The target was a cupin type-2 domain-containing protein from Sphingomonas.

Target sequence: MKTVNDPTATAAPAPRFRKISGGAYVHRVQAMHQGEGAIDIHRFAFFAERQTPYFVMFDMPPGTSEGVHVHGVEDPSEGWLDEYYHIVEGAGIMRIDGEFVAVAKGDVIYTPAGVSHGIENAAEHGNLKVMLTVLAVLPT

Starting binder, an 80-residue minibinder: LITFEEALEKLVEEAREYMKSKGFSDESIDEITEEFLDELYSKLEKYGLENDVEGKFNMLMKLMEELYQAINRMVREAQQ

A model of the two together, with the target as the first chain:
Amino acid sequence: MKTVNDPTATAAPAPRFRKISGGAYVHRVQAMHQGEGAIDIHRFAFFAERQTPYFVMFDMPPGTSEGVHVHGVEDPSEGWLDEYYHIVEGAGIMRIDGEFVAVAKGDVIYTPAGVSHGIENAAEHGNLKVMLTVLAVLPT
Amino acid sequence: LITFEEALEKLVEEAREYMKSKGFSDESIDEITEEFLDELYSKLEKYGLENDVEGKFNMLMKLMEELYQAINRMVREAQQ
């Protein structure tokens, strides 16, 4: 059994908070889920001892879209996801299980795993900015 | 804009620092890191994700979460 008992020799304790700066993990995606145009994706993942949600921000120029897709279908890169679309700036149209839903700044839309969804910025001007809260879930 | 390789390097360094903070030896950290990288690239090839920017970022995030869960299980088991 190994004992470590030298508190003065240890590294400083980890901070009790974490920050990820905006733009730190931004990348550009063409035709996301067979949608239109290029969208910038900002990722904020706080990997930790306990399960936590992570956050993805879509920065969507006019005329761009995330194509309609489903989380909960077998997908080796994503898996089963619950998502909350927080509309931070602009307005758009979601298509959810075939229904068109107008969305605007201040709205929050919940699309659990298994619900078909996509989002479009149909505006002529201004970006649609959406912060997604993403939770990996187990199929029940 | 960050590249996949830059993101991978940053996330791996964070995971290594996390393992150090939990008392893992340098040898164990190197072994776990190597196994993670082998699994990542194996799955990128298996699922044809090398040229799929969104898909390979998604795989990286998924496997990194799984890595932290495995690390946390090892910590709990060593404390029993």
């Amino acid at each position: 059994m190994k004992t470590v008992n030298d508190p003065t020799a240890t590294a400083a304790p980890a901070p009790r908070f974490r920050k990820i700066s905006g733009g730190a993990y931004v990348h550009r995606v063409q035709a996301m889920h067979q949608g239109e145009g290029a969208i910038d994706i900002h990722r904020f993942a706080f990997f930790a001892e306990r399960q936590t949600p992570y956050f993805v921000m879509f920065d969507m120029p006019p005329g761009t879209s995330e194509g309609v897709h489903v989380h909960g279908v077998e997908d080796p890169s994503e898996g089963w996801l619950d998502e909350y679309y927080h509309i931070v700036e602009g307005a758009g149209i979601m298509r959810i299980d075939g229904e068109f839903v107008a969305v605007a700044k201040g709205d929050v839309i919940y699309t659990p795993a298994g619900v078909s969804h996509g989002i479009e910025n149909a505006a002529e001007h201004g970006n649609l900015k959406v912060m997604l809260t993403v939770l990996a879930v187990l199929p029940t | 804009l960050i590249t996949f390789e830059e993101a991978l390097e940053k996330l791996v360094e964070e995971a290594r620092e996390y393992m150090k903070s939990k008392g893992f030896s340098d040898e164990s950290i190197d072994e776990i890191t190597e196994e993670f990288l082998d699994e990542l690239y194996s799955k990128l090839e298996k699922y044809g994700l090398e040229n799929d920017v969104e898909g390979k970022f998604n795989m990286l995030m998924k496997l990194m979460e799984e890595l932290y869960q495995a690390i946390n299980r090892m910590v709990r088991e060593a404390q029993q």

Every structure and every effect on binding described here came from computation, not from experiment.

## Round 1: K10E

The binder was altered by K10E, and its predicted grip on the target loosened. K10, in helix 1, had lain against target Y25, whereas the glutamate only grazed A24 and Y25. Its shorter side chain probably covered the tyrosine ring less well. Binder V53 gained a contact with target H27, but the starting design was kept.

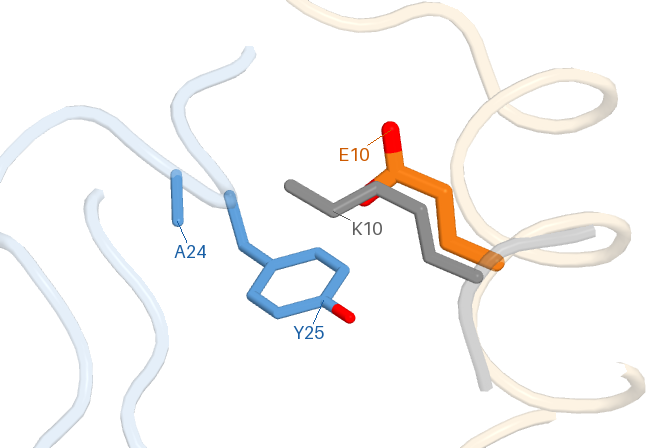
K10E beside target A24 and Y25, with the old side chain in gray, the new one in orange and target residues in blue. Throughout, dashed lines are the polar contacts of just the one model drawn; the description keeps to bonds found in a majority of the models.

## Round 2: K10R and M61F

With K10R and M61F, the variant was predicted to outperform the starting design. R10 still rested on target Y25 and added a hydrogen bond to the backbone of A24. In helix 3, M61 had touched target R43 and F47, and the phenylalanine extended that reach to Y25 and A45. Arginine's hydrogen-bond donors and the broad aromatic ring could each have helped, though neither was tested alone. Both changes were carried forward.

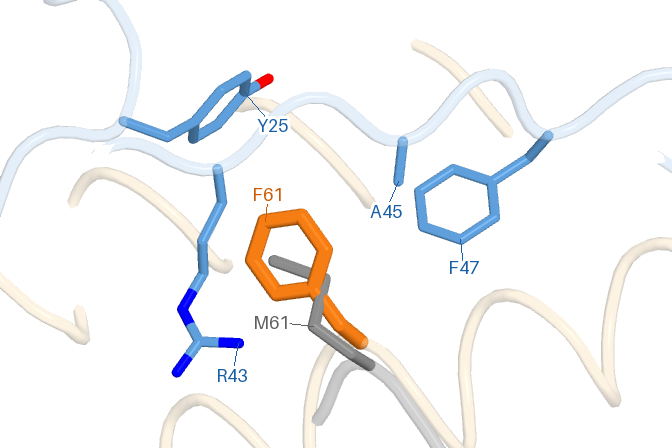
M61F among target Y25, R43, A45 and F47.

## Round 3: L11R, N58H and E65Y

Together, L11R, N58H and E65Y sharply decreased predicted affinity, and the variant could not be placed reliably on the target. L11 in helix 1 had lain against target Y25. In helix 3, N58 had hydrogen-bonded to target R43 and touched S77, while E65 had touched F47 and hydrogen-bonded to Q51. A charge in a hydrophobic spot or the loss of those bonds could have been responsible. All three were dropped.

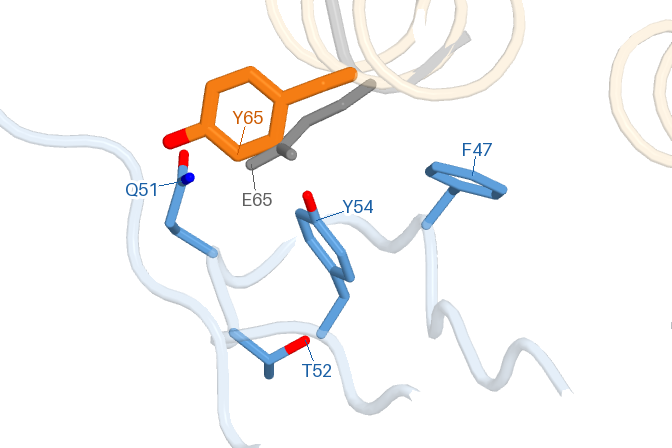
E65Y laid onto the earlier pose, near target F47, Q51, T52 and Y54.

## Round 4: K22Q, Y47D and N72L

The binder received K22Q, Y47D and N72L, and its modelled grip became far looser, with no dependable binding position. K22 had only brushed target E49, and N72 had hydrogen-bonded to the backbone of target A48. Binder Y47, in helix 2, had rested on target P76. Aromatic rings stack well on proline, so the small, charged aspartate was a plausible cause, though it was not isolated. None was kept.

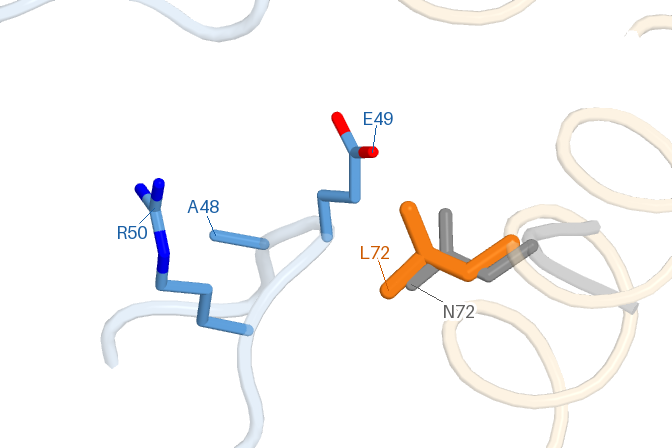
N72L laid onto the earlier pose, beside target A48, E49 and R50.

## Round 5: V53W and F61M

After V53W and F61M, the best design so far remained much the better predicted binder. V53, in helix 3, had skimmed target H27, R28 and V29, and the tryptophan pressed against H27 and hydrogen-bonded to it. The restored methionine touched target F47 and Y54, giving up Y25, R43 and A45.

Binder I2 gained a backbone hydrogen bond to target H27, but binder E54 lost V29 and binder F57 lost H27. The new bonds apparently did not make up for the lost packing, and both changes were discarded.

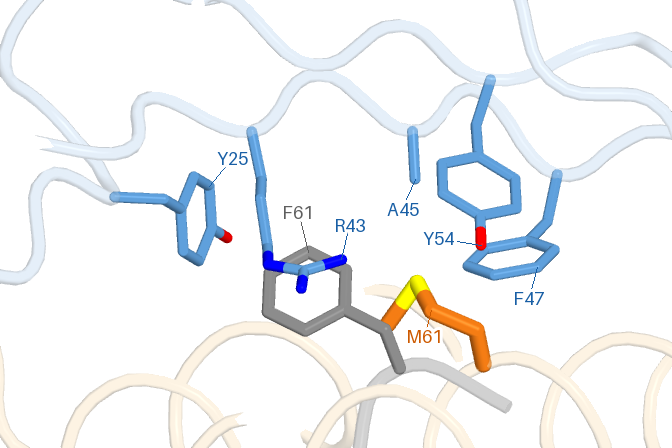
F61M with target Y25, R43, A45, F47 and Y54.

## Round 6: E54L

Within the binder, E54L increased predicted affinity for the target. The glutamate, in helix 3, had sat against the hydrophobic target residues V29 and M32, close to the like charge of target E78. Leucine kept V29 and M32, added H33 and removed that charge. The gain probably reflected both a better match to a nonpolar patch and relief from repulsion. E54L was carried forward.

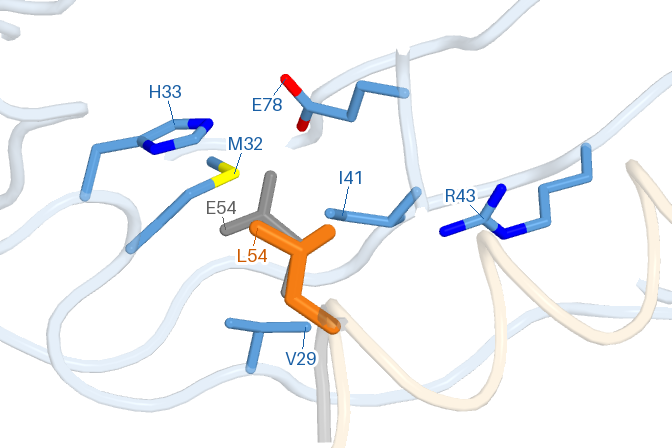
E54L among target V29, M32, H33, I41, R43 and E78.

## Round 7: I2V, A7R and F24W

The binder was altered by I2V, A7R and F24W, which greatly weakened its predicted hold and left its placement uncertain. I2, in the opening loop, had touched target Y25 and formed a backbone-to-backbone hydrogen bond with V26. A7, in helix 1, had also touched Y25, where a long arginine may not have fitted. Binder F24, in a loop, had made no lasting target contact. The set was dropped without any one change being singled out.

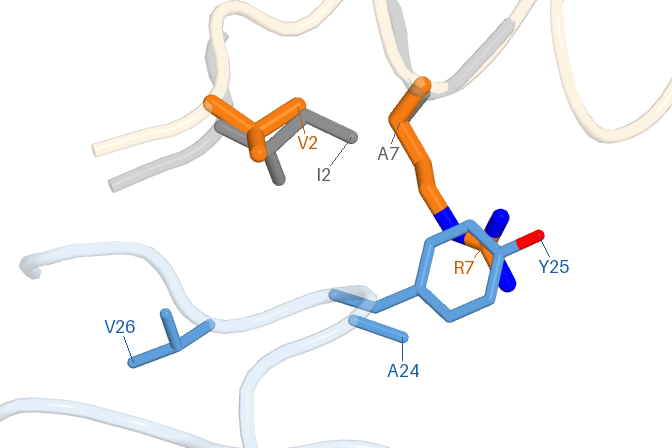
I2V and A7R laid onto the earlier pose, beside target A24, Y25 and V26.

## Round 8: E14K

With E14K, the variant was predicted to bind far less well than the best design so far, and it found no reliable position. E14, in helix 1, had hydrogen-bonded to target Y25. Glutamate can accept a bond from a tyrosine hydroxyl and protonated lysine cannot, which may explain the loss. The charge reversal could also have disturbed the helix. E14 stayed.

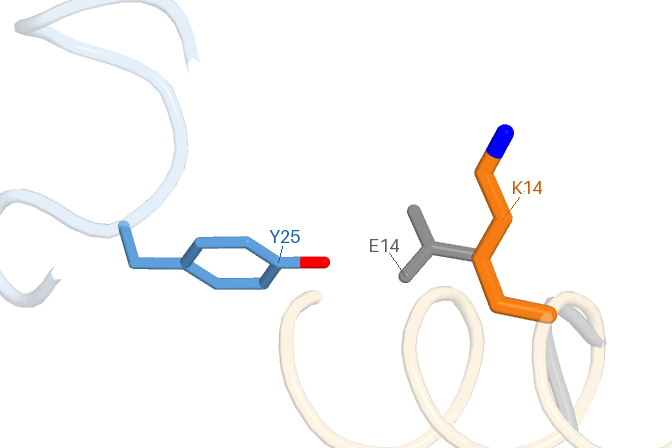
E14K laid onto the earlier pose, next to target Y25.

## Round 9: R10Y

The R10Y change steeply lowered computed affinity, leaving no trustworthy model of the complex. R10 had lain along target Y25 while hydrogen-bonding to the backbone of A24, a combination that a rigid ring probably could not reproduce. Taken with round 1, this suggested that the position suited a long, flexible, positive side chain. R10 was retained.

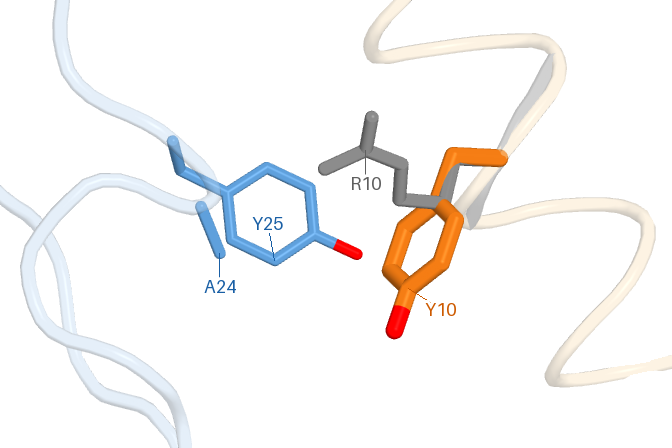
R10Y laid onto the earlier pose, beside target A24 and Y25.

## Round 10: Q79N

The binder was altered by Q79N, and its predicted grip stayed about as it was. Neither amide, at the far end of helix 3, made a persistent contact with the target, so shortening the side chain had little to affect. The change was not adopted in this round.

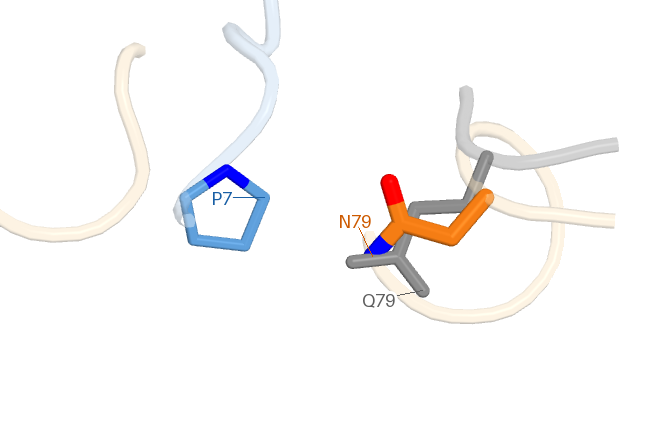
Q79N shown with target P7.

## Round 11: N72I and Q79N

With N72I and Q79N, the variant roughly matched the best design so far in predicted binding. Isoleucine, late in helix 3, exchanged the hydrogen bond from N72 to the target A48 backbone for a contact with E49, while N79 again stayed clear of the target. That bond therefore seemed replaceable, making N72L a less likely cause of the loss in round 4. Neither change was kept.

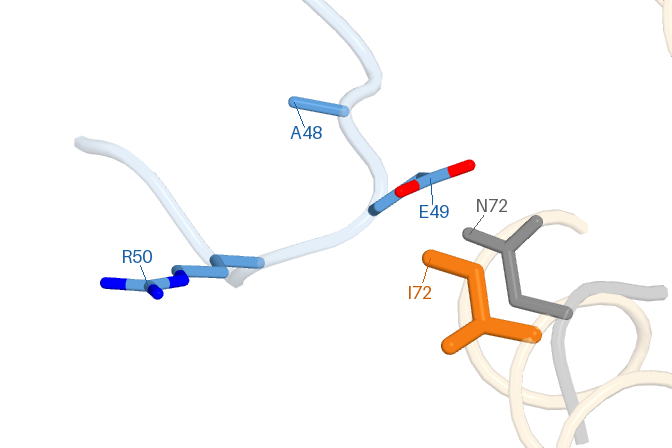
N72I beside target A48, E49 and R50.

## Round 12: Y18V

Within the binder, Y18V left predicted affinity essentially unchanged. Y18, in helix 1, had leaned on target A48, and the smaller valine made no consistent target contact. Binder Y68 also lost A48, while N72 gained target E49. The packing around A48 seemed to contribute little in this design, or was offset by the new contact. Y18 remained.

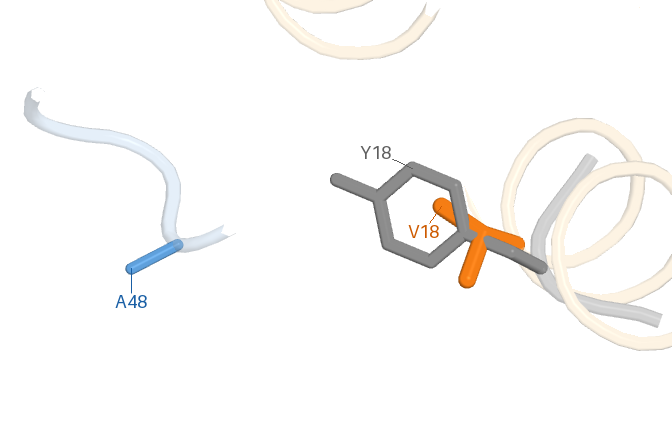
Y18V near target A48.

## Round 13: Y47M and L54K

The binder took Y47M and L54K, and its modelled grip loosened greatly, with no credible bound arrangement. Methionine removed the ring that had rested on target P76. Lysine put a charge back where leucine had fitted against target V29, M32 and H33. Any attraction to nearby target E78 was evidently not enough to rescue the pair, although the separate effects were unknown. Both were dropped.

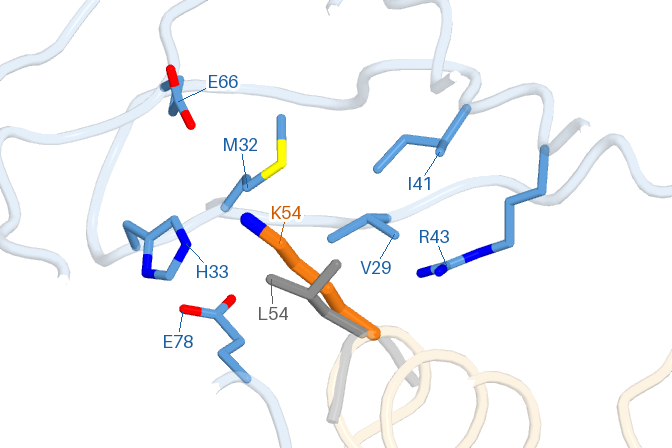
L54K laid onto the earlier pose, among target V29, M32, H33, R43 and E78.

## Round 14: D38E, Y68V and Q79N

With D38E, Y68V and Q79N, the variant was predicted to outperform the best design so far. Position 38, in helix 2, and position 79 had no regular target contact before or after. Y68, in helix 3, had touched target F47 and A48, and valine kept only F47.

Binder E14 and Y18 now also met target F47, and Y18 traded its packing against A48 for a hydrogen bond to that residue's backbone. Binder N58 lost target S77, and F61 lost F47. The smaller valine may have let helix 1 close in on F47, but Y68V was not tested alone, and Q79N by itself had been neutral. All three were carried forward.

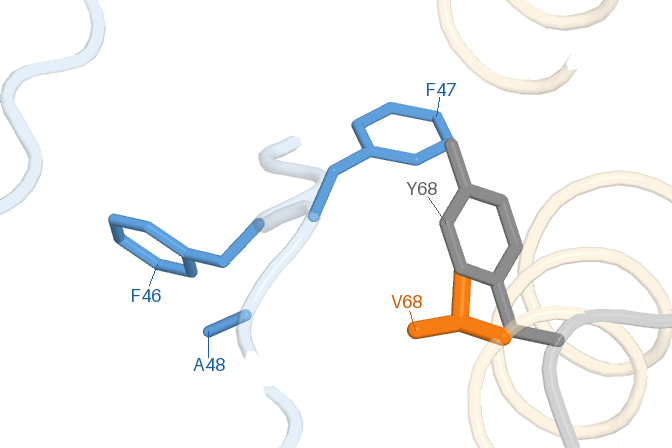
Y68V beside target F46, F47 and A48.

## Round 15: I2Y, L11F and Y18A

In combination, I2Y, L11F and Y18A cut predicted affinity heavily, and no bound position could be trusted. I2 and L11 had both touched target Y25, with L11 also meeting F47, so larger rings may have crowded these aromatics. Alanine removed the side chain that had linked Y18 to target F47 and the A48 backbone. Valine had been tolerated there, but before those contacts formed. None was adopted.

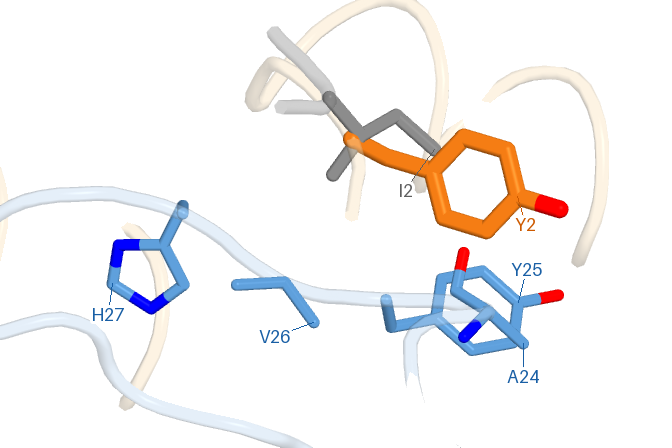
I2Y laid onto the earlier pose, near target A24, Y25, V26 and H27.

## Round 16: Y47L and Q69R

The binder was altered by Y47L and Q69R, and its predicted hold became much weaker. Y47 had rested on target P76 and S77, and Q69, in helix 3, on target Q51. Neither replacement kept a stable target contact, and the binder shifted on the target. Every variant lacking Y47 had fared badly, suggesting that its ring mattered, though each also carried other changes. Both were discarded.

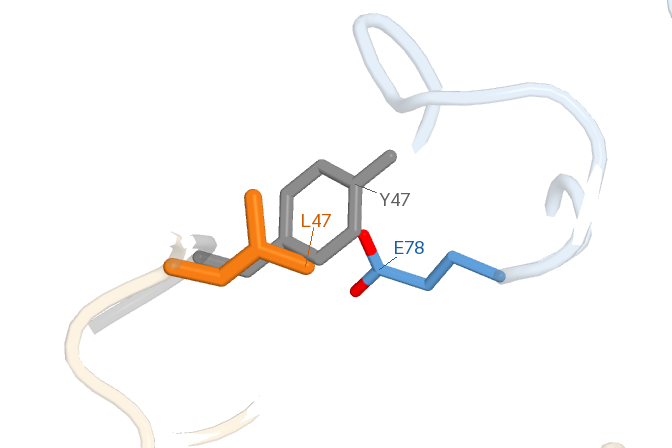
Y47L with target E78, the old binder laid onto the new pose.

## Round 17: F61I and E65Q

After F61I and E65Q, the best design so far was by far the stronger predicted binder, and the variant's placement was unresolved. F61 had spanned target Y25, R43, F44 and A45, whereas E65 had only brushed Q51 and T52. The smaller, branched isoleucine was the likelier cause, consistent with round 5, but it was not isolated. Neither was kept.

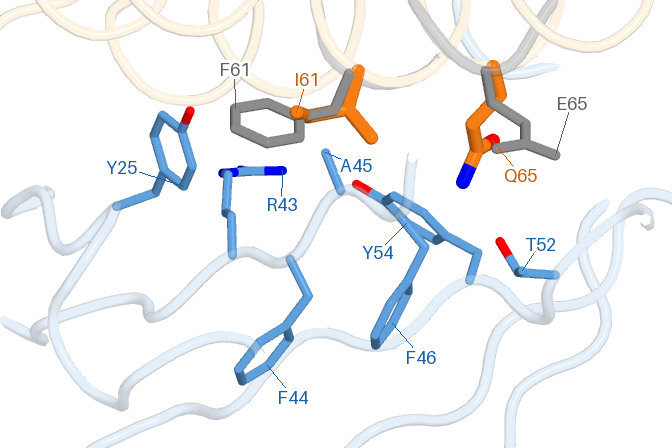
F61I and E65Q laid onto the earlier pose, near target Y25, R43, F44, A45 and T52.

## Round 18: V53Y

The V53Y change greatly decreased predicted affinity and left no convincing fit to the target. Valine had made only light contact with the target strand at H27, R28 and V29. Together with the tryptophan variant in round 5, this suggested that a large ring could not sit here without disturbing neighboring contacts. V53 stayed.

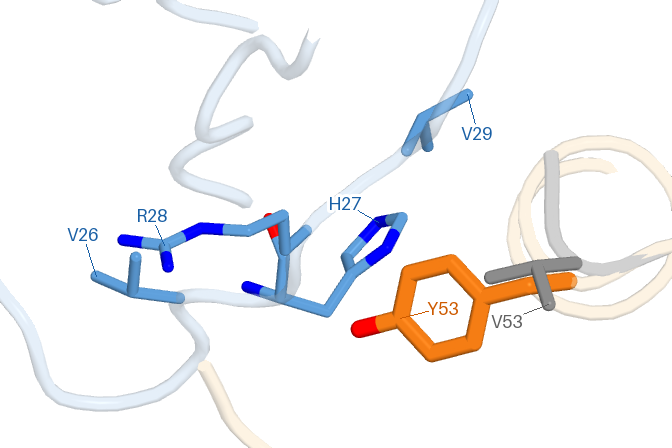
V53Y laid onto the earlier pose, beside target V26, H27, R28 and V29.

## Round 19: F57Q

The binder was altered by F57Q, and its computed grip loosened drastically, with no clear position on the target. F57, in helix 3, had lain against target H27 and R43, whose flat side-chain groups pair well with an aromatic ring. A smaller, polar glutamine probably could not supply that surface. F57 was retained.

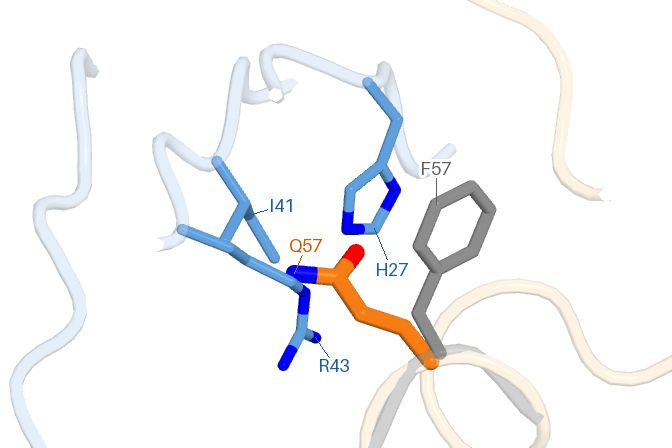
F57Q laid onto the earlier pose, among target H27, I41 and R43.

## What the predictions favored

The best design overall came from round 14 and carried K10R, D38E, E54L, M61F, Y68V and Q79N. It was predicted to bind far better than the start, with a confidently modelled interface.

Final sequence: LITFEEALERLVEEAREYMKSKGFSDESIDEITEEFLEELYSKLEKYGLENDVLGKFNMLFKLMEELVQAINRMVREANQ

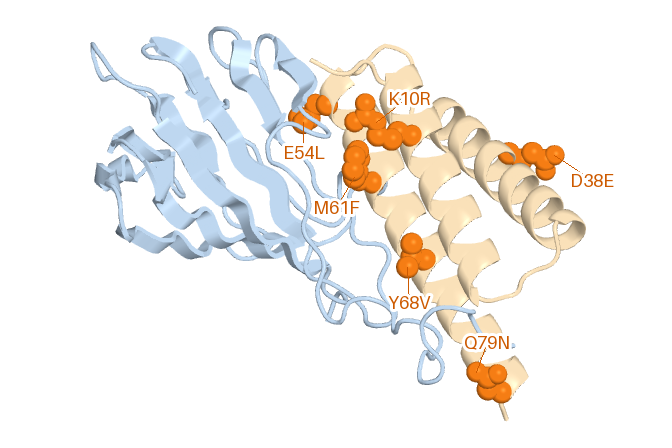
The whole final complex, with the target in pale blue, the binder in pale orange and side chains that differ from the start as orange spheres.

The predictions favored a binder that surrounded the target's Y25 and F47. Binder I2, A7, R10, L11 and F61 gathered around Y25, while L11, E14, Y18, M64 and V68 met F47. Single changes supported arginine over tyrosine and lysine over glutamate at position 10, and glutamate over lysine at 14. Hydrogen bonds tied binder I2, R10 and Y18 to the target backbone at V26, A24 and A48, and N58 to target R43.

In helix 3, the models preferred a compact residue at 53, hydrophobic leucine at 54 against target V29, M32 and H33, and phenylalanine at 57 against H27 and R43. Phenylalanine at 61, valine at 68 and tyrosine at 47, over target P76, were also favored, though only on evidence from combined changes. Positions 72 and 79 tolerated some substitution.

The predictions argued against large rings at binder positions 10 and 53, charge at 54, a positive residue at 14, and giving up the aromatic side chains at 47, 57 or 61.